Student: The target is a DUF503 domain-containing protein from Bacillota.

Target sequence: MKHRLGLLSLELHFPLAHSLKDKRAIVKSLIAKIRGRFNVSVAEVGHQEVWQRARIVIAVVSGNALEVEKTFAAITNFVESALAEGTILDATEELF

Starting antibody Fv: VH: QVQLQESGAEVMKPGASVKISCKATGYTFTDYMMEWMKQRPGGGLEYIGEIDPDNGITYYNEKFKGKATFTADTSSNTAYMQLSSLTSEDSAVYYCARYDNKESYWGQGTTLTVSS VL: DIELTQSPATLSVTPGDSVSLSCRASQSVYSKLHWYQQKSHEPPRLLIKYASTLASGIPSRFSGSGSGTDFTLSINSVETEDFGMYFCGQSDDLPFTFGGGTKLEIK

Predicted starting complex, target first:
Amino acid sequence: MKHRLGLLSLELHFPLAHSLKDKRAIVKSLIAKIRGRFNVSVAEVGHQEVWQRARIVIAVVSGNALEVEKTFAAITNFVESALAEGTILDATEELF
Amino acid sequence: QVQLQESGAEVMKPGASVKISCKATGYTFTDYMMEWMKQRPGGGLEYIGEIDPDNGITYYNEKFKGKATFTADTSSNTAYMQLSSLTSEDSAVYYCARYDNKESYWGQGTTLTVSS
Amino acid sequence: DIELTQSPATLSVTPGDSVSLSCRASQSVYSKLHWYQQKSHEPPRLLIKYASTLASGIPSRFSGSGSGTDFTLSINSVETEDFGMYFCGQSDDLPFTFGGGTKLEIK
Repeated sequence: MKHRLGLLSLELHFPLAHSLKDKRAIVKSLIAKIRGRFNVSVAEVGHQEVWQRARIVIAVVSGNALEVEKTFAAITNFVESALAEGTILDATEELF
Repeated sequence: QVQLQESGAEVMKPGASVKISCKATGYTFTDYMMEWMKQRPGGGLEYIGEIDPDNGITYYNEKFKGKATFTADTSSNTAYMQLSSLTSEDSAVYYCARYDNKESYWGQGTTLTVSS
Repeated sequence: DIELTQSPATLSVTPGDSVSLSCRASQSVYSKLHWYQQKSHEPPRLLIKYASTLASGIPSRFSGSGSGTDFTLSINSVETEDFGMYFCGQSDDLPFTFGGGTKLEIK
């Protein structure tokens, strides 16, 4: 098989978010930055009604499994930088 | 309708500092990184670094650490690059650009001339 | 830093000729190699993104190919507006880097 589908699930924590509006703005901006930096699909998939939590899923297709792994590592590092006052609680990668 | 408007050309003496501005319109300023590039006579392009206007976090190419300093003002949607301790090697055209994996948006360029 | 080497440095052609420009990376950048055109006194303009995808509004006479370390920009039937500088740039690793450029000029 000459193609790989990769999914990266990130569980995010925002301990200093002070409203649902604040959290949604942070997540919306983060998703836009990921889409702008990386050739991927990304969506918020969990904790939409929780002030201090979000789950996002990132999908990438490549003919090269190493490119998928490198892309996910780069996205994880990028998110850590972009979340000046937030953290990644869990990162799960799946290759198909 | 994305536009990046840079400040005008500068003529400076060695040892001085200069601050170049890049005003962004047509998009949400805090949603994208702002990048800075240098182009010397002869055409070569160099990536100086970038700033996240949302939180002020920066990345600098090691070659430009101590030379360039980025800031961003979200109230005016303007990014800034300061170049310090100018030498003739700093004479170049400087571009701001919005990073986008789908499209390329560049300012018109700011020509800096450093001469004694 | 990833070094990008463009060749030739200058390419002199007559309108209607077909040409190929080369960009070689010092290590694999996978498909994260982009091509830009720059005319006198203008900022660079994206032509090809991710090795082979035509950017919005770019004529189909431009095409890109390659992956890993060796990349080619092709112009089928050069038009007079195509003369200028062409740069490759990589976005695989920071710092992002550019090739030295190829000047496409009228013979």

The structures here are computed, not measured, so every effect on binding is a prediction.

Numbering each chain sequentially, could VH Asn55→Ile + VL Tyr30→Trp give the binder a tighter hold?

Tutor: No, the predicted hold is far looser, with no reliable pose. In the starting design, VH Asn55 hydrogen-bonds to the backbone of target Ala82, which an isoleucine side chain cannot do. VL Tyr30 lies against target Asn64 and Glu67, where tryptophan may be too bulky. Either mutation could be responsible.

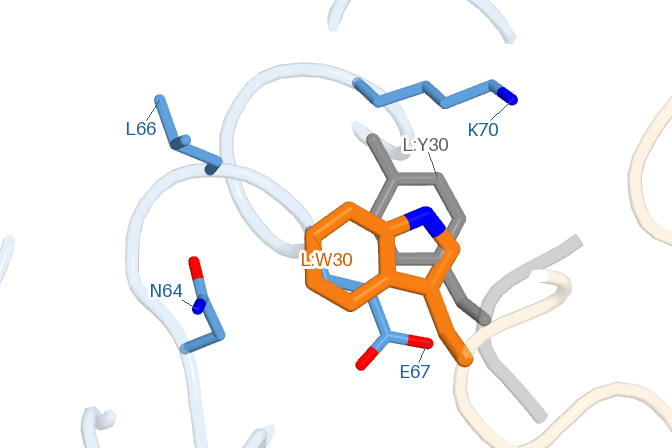
VL Tyr30→Trp near target Asn64, Leu66, Glu67 and Lys70, with the old side chain gray, the new one orange and target residues blue. Dashes in these pictures mark polar contacts in a single prediction; the discussion ignores those that don't recur across predictions.

Student: Is VH Thr30→Phe bad news for binding?

Tutor: Neither good nor bad, by prediction. Both side chains only graze target Ser29 and Lys33, so the ring seems to find little to grip. The parent sequence stays.

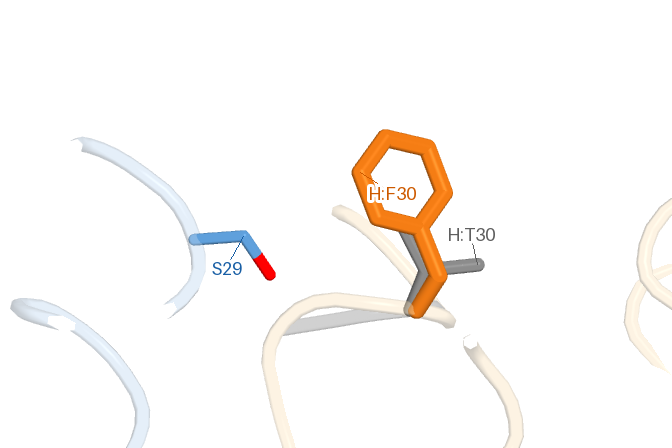
VH Thr30→Phe beside target Ser29.

Student: Will VH Ile57→Lys + VL Lys32→Asn + VL Ser52→Asn + VL Leu94→Lys let the binder engage more strongly?

Tutor: No, far less strongly in the prediction, and its placement is uncertain. VL Lys32→Asn removes a positive charge beside target Glu67, while VL Leu94→Lys adds one near target Arg37. Both look unfavorable, though neither is isolated. In the parent, VH Ile57 only brushes target Ser81, and VL Ser52 has no steady contact.

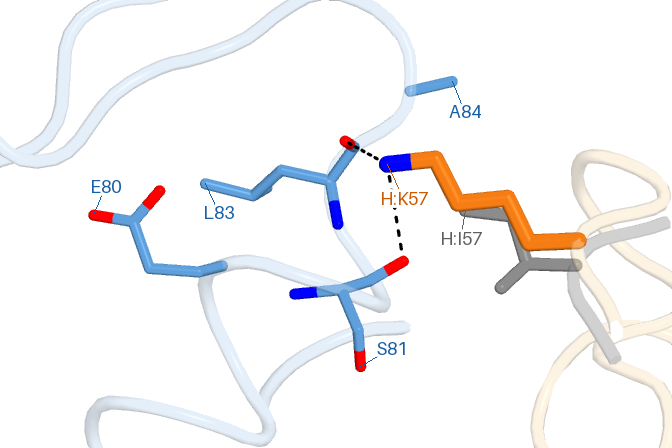
VH Ile57→Lys near target Glu80, Ser81, Leu83 and Ala84.

Student: I'm tempted to drop VH Asp31→Tyr + VL Asp93→Glu. Would I miss a better binder?

Tutor: Yes, keep it; it is predicted to bind better. VH Tyr31 gives up aspartate's hydrogen bond to target Ser29 but rests against both Ser29 and Ala32, a helix surface that plausibly suits a flat ring. The longer VL Glu93 keeps the salt bridge to target Lys70 and also lies along it. Either may supply the gain, and both enter the parent sequence.

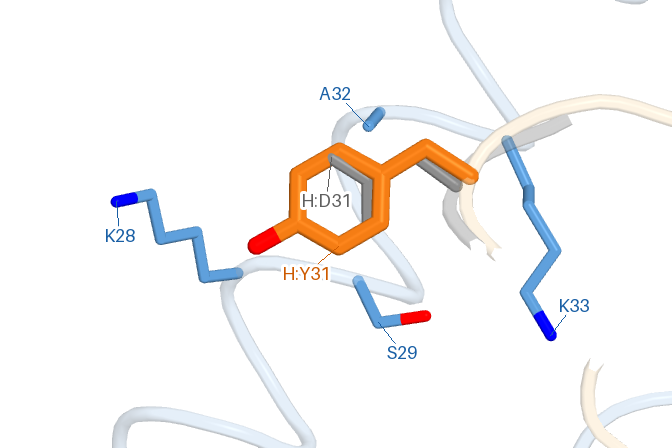
VH Asp31→Tyr near target Lys28, Ser29, Ala32 and Lys33.

Student: Does VH Tyr31→Asp + VL Glu93→Ser lose or gain affinity against that parent?

Tutor: It loses predicted affinity. VH Asp31 regains the hydrogen bond to target Ser29, but VH Asp54 loses its own and leans on target Lys33. VL Ser93 offers target Lys70 a hydrogen bond in place of a salt bridge. Losing the ring, the charge or both could explain it.

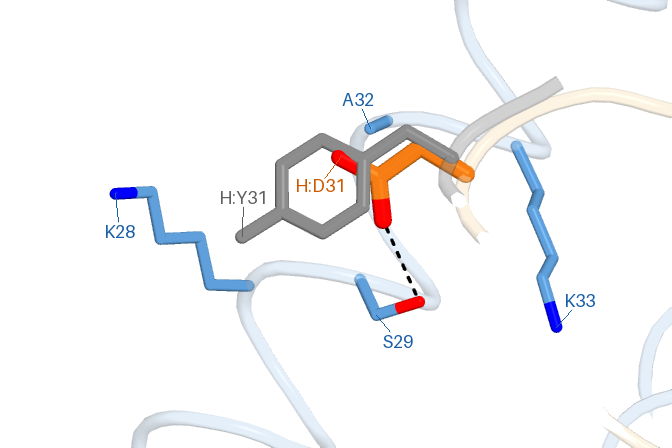
VH Tyr31→Asp near target Lys28, Ser29, Ala32 and Lys33.

Student: Categorise VH Tyr31→Glu + VH Tyr32→Lys: affinity-enhancing, reducing or neutral.

Tutor: Strongly affinity-reducing, as modelled. The binder adopts a different pose, with both new residues against target Trp51 and VH Glu31 hydrogen-bonding to it. Previously, VH Tyr31 covered target Ser29 and Ala32, and VH Tyr32 skimmed target Lys33. Swapping two rings for charges apparently undermines that arrangement.

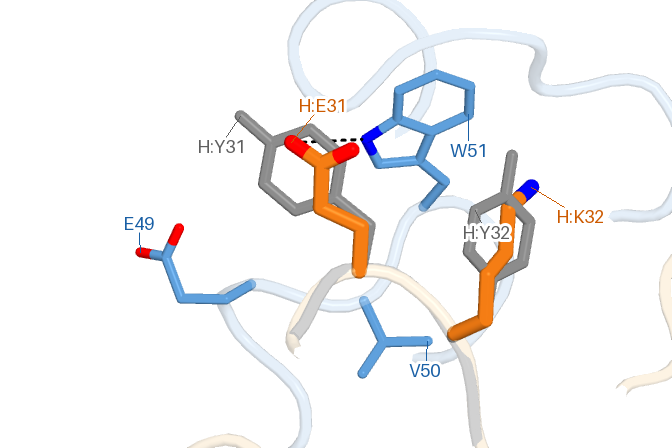
VH Tyr31→Glu + VH Tyr32→Lys near target Glu49, Val50 and Trp51, with the old binder laid onto the new pose.

Student: Could VH Asp54→Glu tighten the hold?

Tutor: Yes, a tighter hold is predicted, so it joins the parent sequence. Both acids hydrogen-bond to target Ser29 and form a salt bridge with target Lys33. The extra methylene may let this CDR-H2 residue reach them more comfortably, but the contacts alone don't show why.

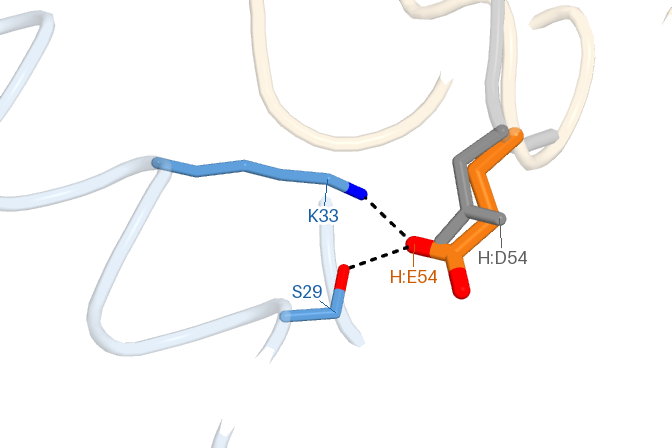
VH Asp54→Glu with target Ser29 and Lys33.

Student: Is VH Tyr31→Asp + VH Glu103→Arg + VL Asp92→Ser + VL Leu94→Ser bad news?

Tutor: Yes, very bad news for predicted binding, and no dependable pose emerges. The variant removes the VH Tyr31 ring, which by now also reaches target Lys28, and the acid of VL Asp92, which pairs with target Lys70. These are likelier causes than VH Glu103, with no steady contact, or VL Leu94, at the fringe of target Arg37.

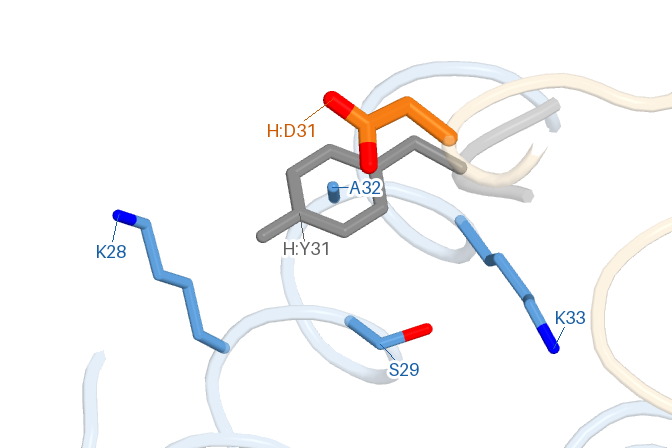
VH Tyr31→Asp near target Lys28, Ser29, Ala32 and Lys33, with the variant laid onto the earlier pose.

Student: Will VH Asn101→Val make the binder engage more strongly?

Tutor: No, about as strongly, by prediction. In CDR-H3, asparagine hydrogen-bonds to the backbone of target Arg35, Gly36 and Phe38. Valine loses those side-chain bonds but keeps the backbone-to-backbone bond with Gly36 and nestles against target Arg37, Phe38 and Asn39. Nonpolar contact seems to compensate. The parent keeps asparagine.

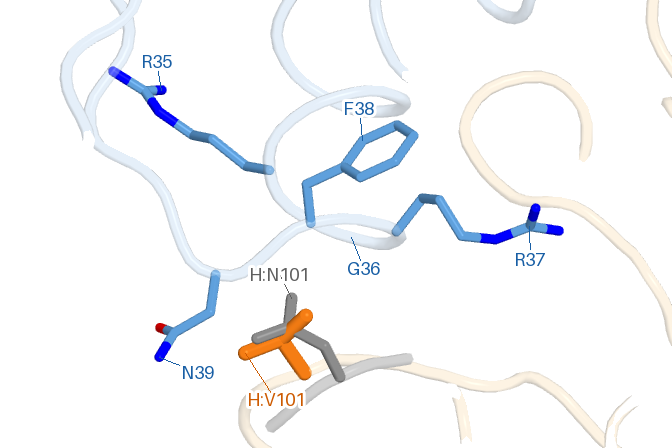
VH Asn101→Val beside target Arg35 through Asn39.

Student: Would dropping VH Tyr31→Ile + VH Glu50→Trp + VL Tyr30→Arg + VL Leu94→Asp mean missing a better binder?

Tutor: No, drop it; predicted binding declines sharply, without a settled pose. Tryptophan cannot replace the salt bridge from VH Glu50 to target Arg37, and an acid at nearby VL position 94 evidently doesn't rescue the variant. Both tyrosine rings also leave their target surfaces, so the blame cannot be assigned.

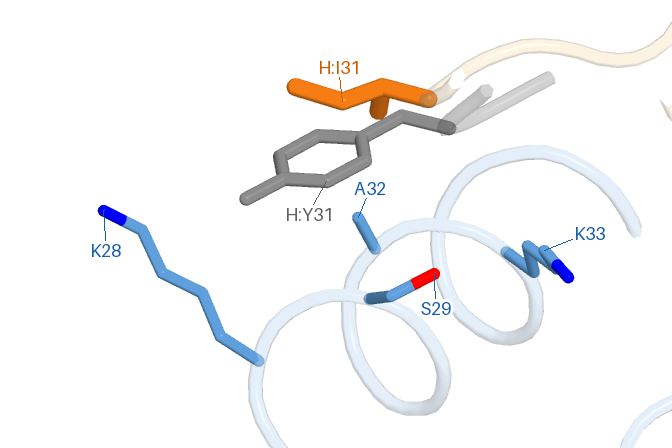
VH Tyr31→Ile near target Lys28, Ser29, Ala32 and Lys33, with the variant laid onto the earlier pose.

Student: Does VH Asn101→Glu + VL Tyr50→Phe lose or gain affinity?

Tutor: It loses affinity in the prediction. VH Glu101 touches target Arg35 but loses all of asparagine's hydrogen bonds, including the backbone one that valine preserved. An acid probably sits poorly among backbone carbonyls. VL Phe50 keeps its contact with target Asn39 and adds Phe38. Other contacts appear, including a hydrogen bond from VH Thr30 to target Lys33, but VL Lys32 loses its salt bridge to target Glu67.

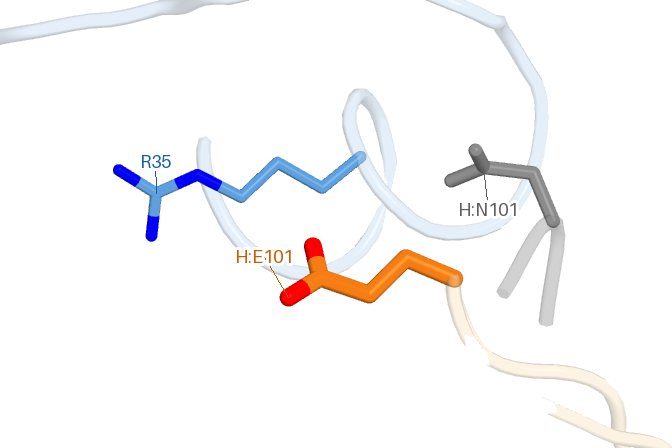
VH Asn101→Glu beside target Arg35, with the old binder laid onto the new pose.

Student: How would you categorise VL Tyr30→Ile + VL Asp92→Leu?

Tutor: As strongly affinity-reducing in the prediction, with no trustworthy pose. The ring against target Asn64 and Glu67 goes, as does a salt bridge to target Lys70. Aliphatic side chains seem a poor match for this polar patch, though the two effects can't be separated.

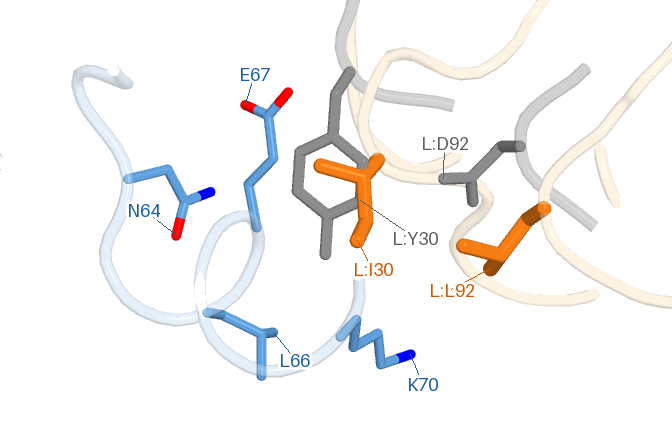
VL Tyr30→Ile + VL Asp92→Leu near target Asn64, Leu66, Glu67 and Lys70.

Student: Could VH Asn55→Ile + VL Tyr30→Asn + VL Lys32→His + VL Asp92→Tyr give a tighter hold?

Tutor: No, a much looser one is expected, and the binder can't be placed reliably. In the parent, VL Lys32 pairs with target Glu67 and hydrogen-bonds to Thr71, a job for which histidine is short and usually uncharged. The variant also sacrifices the VL Tyr30 ring, the VL Asp92 charge and the side chain that bonds VH Asn55 to the backbone of target Ser81 and Ala82.

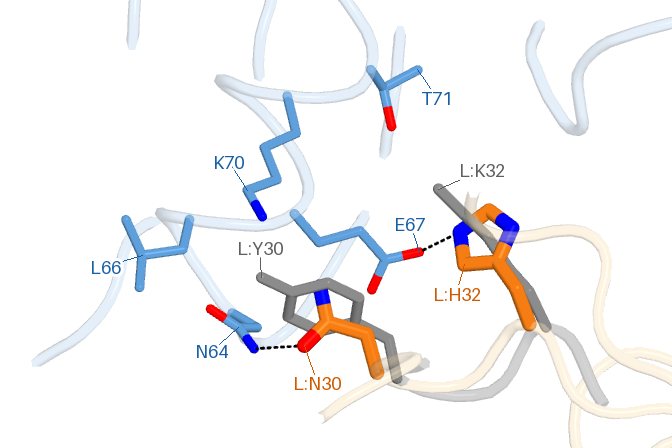
VL Lys32→His + VL Tyr30→Asn near target Asn64, Leu66, Glu67, Lys70 and Thr71.

Student: Is VH Thr30→Ile + VH Ile57→Val + VH Tyr99→Arg + VH Asn101→Val bad news?

Tutor: No, it's very good news for predicted binding, and all four enter the parent sequence. VH Val101 again bonds through its backbone to target Gly36 and sits against Phe38 and Asn39, but alone it made little difference. VH Arg99 gives up tyrosine's contact with target Arg37 and just grazes Gly36. VH Ile30 and Val57 only brush target Lys33 and Ser81, respectively. VH Asn55 gains contact with target Ala84, while VL Glu93 keeps its salt bridge but stops lying along target Lys70. These contacts don't explain so large a gain, and no single mutation can claim it.

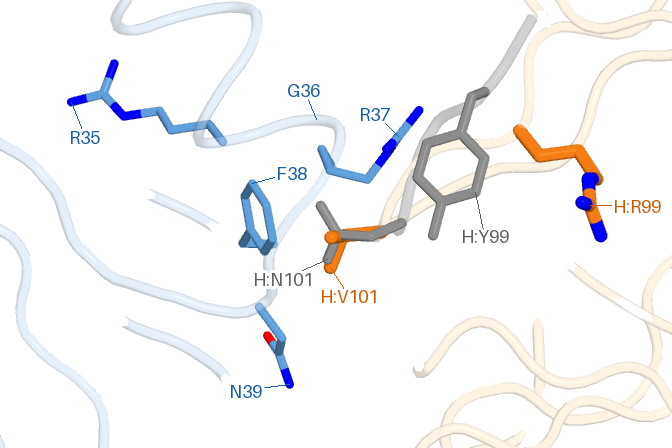
VH Asn101→Val + VH Tyr99→Arg beside target Arg35 through Asn39.

Student: Will VL Ser31→Tyr + VL Phe96→Leu let the binder engage more strongly?

Tutor: No, far less strongly, as computed. VL Phe96 rests against target Arg37, and leucine loses that contact. An aromatic face suits arginine and may matter especially with VH Tyr99 gone. VL Tyr31 finds no steady partner, whereas serine skimmed target Glu67. Small contact gains at target Lys33 and Lys70 come with a loss at Ala84.

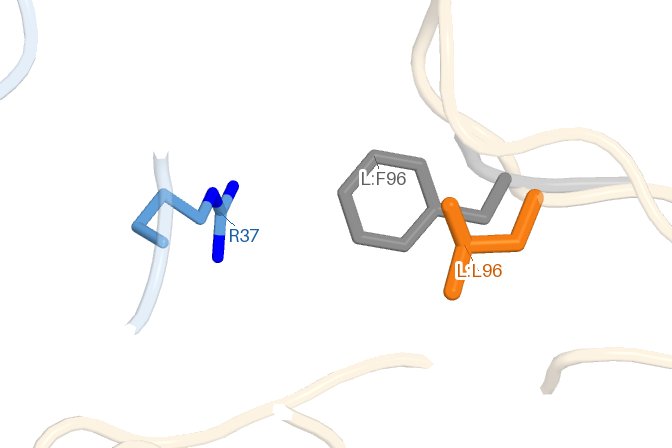
VL Phe96→Leu beside target Arg37.

Student: If I drop VH Tyr32→Trp + VH Asp100→Glu + VH Val101→Ala + VL Glu93→Asp, do I miss a better binder?

Tutor: No, drop it; predicted binding falls steeply. VH Ala101 loses the backbone bond to target Gly36 and hardly reaches Phe38 and Asn39, suggesting it is too small. VH Trp32 newly touches Gly36, VH Glu100 keeps its contact there, and VL Asp93 still pairs with target Lys70. However, VL Lys32 loses its salt bridge to target Glu67, and VH Asn55 leaves target Ala84, so alanine may not be the only cause.

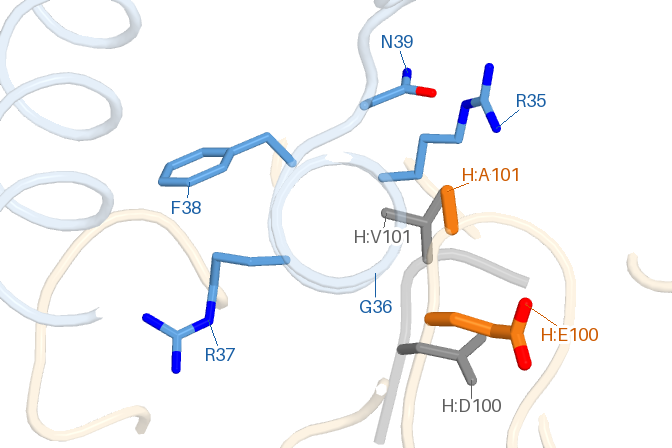
VH Val101→Ala + VH Asp100→Glu beside target Arg35 through Asn39.

Student: Which design is best overall?

Tutor: The one carrying VH Thr30→Ile + VH Asp31→Tyr + VH Asp54→Glu + VH Ile57→Val + VH Tyr99→Arg + VH Asn101→Val + VL Asp93→Glu. It is predicted to bind far better than the start, with a confidently modelled interface.

Its sequence is: VH: QVQLQESGAEVMKPGASVKISCKATGYTFIYYMMEWMKQRPGGGLEYIGEIDPENGVTYYNEKFKGKATFTADTSSNTAYMQLSSLTSEDSAVYYCARRDVKESYWGQGTTLTVSS VL: DIELTQSPATLSVTPGDSVSLSCRASQSVYSKLHWYQQKSHEPPRLLIKYASTLASGIPSRFSGSGSGTDFTLSINSVETEDFGMYFCGQSDELPFTFGGGTKLEIK

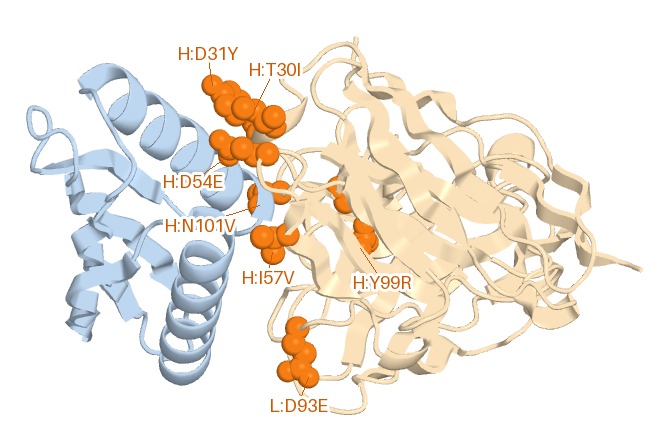
The final complex, with the target pale blue, the binder pale orange and side chains that differ from the start as orange spheres.

Student: What does this target want from a binder?

Tutor: The predictions favor matched charges. Acids at VH 52 and 54 meet target Lys33, VH Glu50 meets target Arg37, acids at VL 92 and 93 meet target Lys70, and VL Lys32 meets target Glu67. Glutamate over aspartate at VH 54 is the only gain traced to one mutation.

They also favor rings: VH Tyr31 over target Lys28, Ser29 and Ala32, VL Tyr30 by target Asn64 and Glu67, VL Tyr50 by target Asn39, and VL Phe96 against target Arg37. VH Met33 covers target Phe78, and VH Asn55 bonds to the backbone of target Ala82. At VH 101, asparagine or valine preserves the backbone bond to target Gly36.

The predictions argue against removing those charges, replacing the rings at VH 31, VL 30 or VL 96, and placing glutamate or alanine at VH 101. Since these warnings come from combined mutations, each is an inference about its position.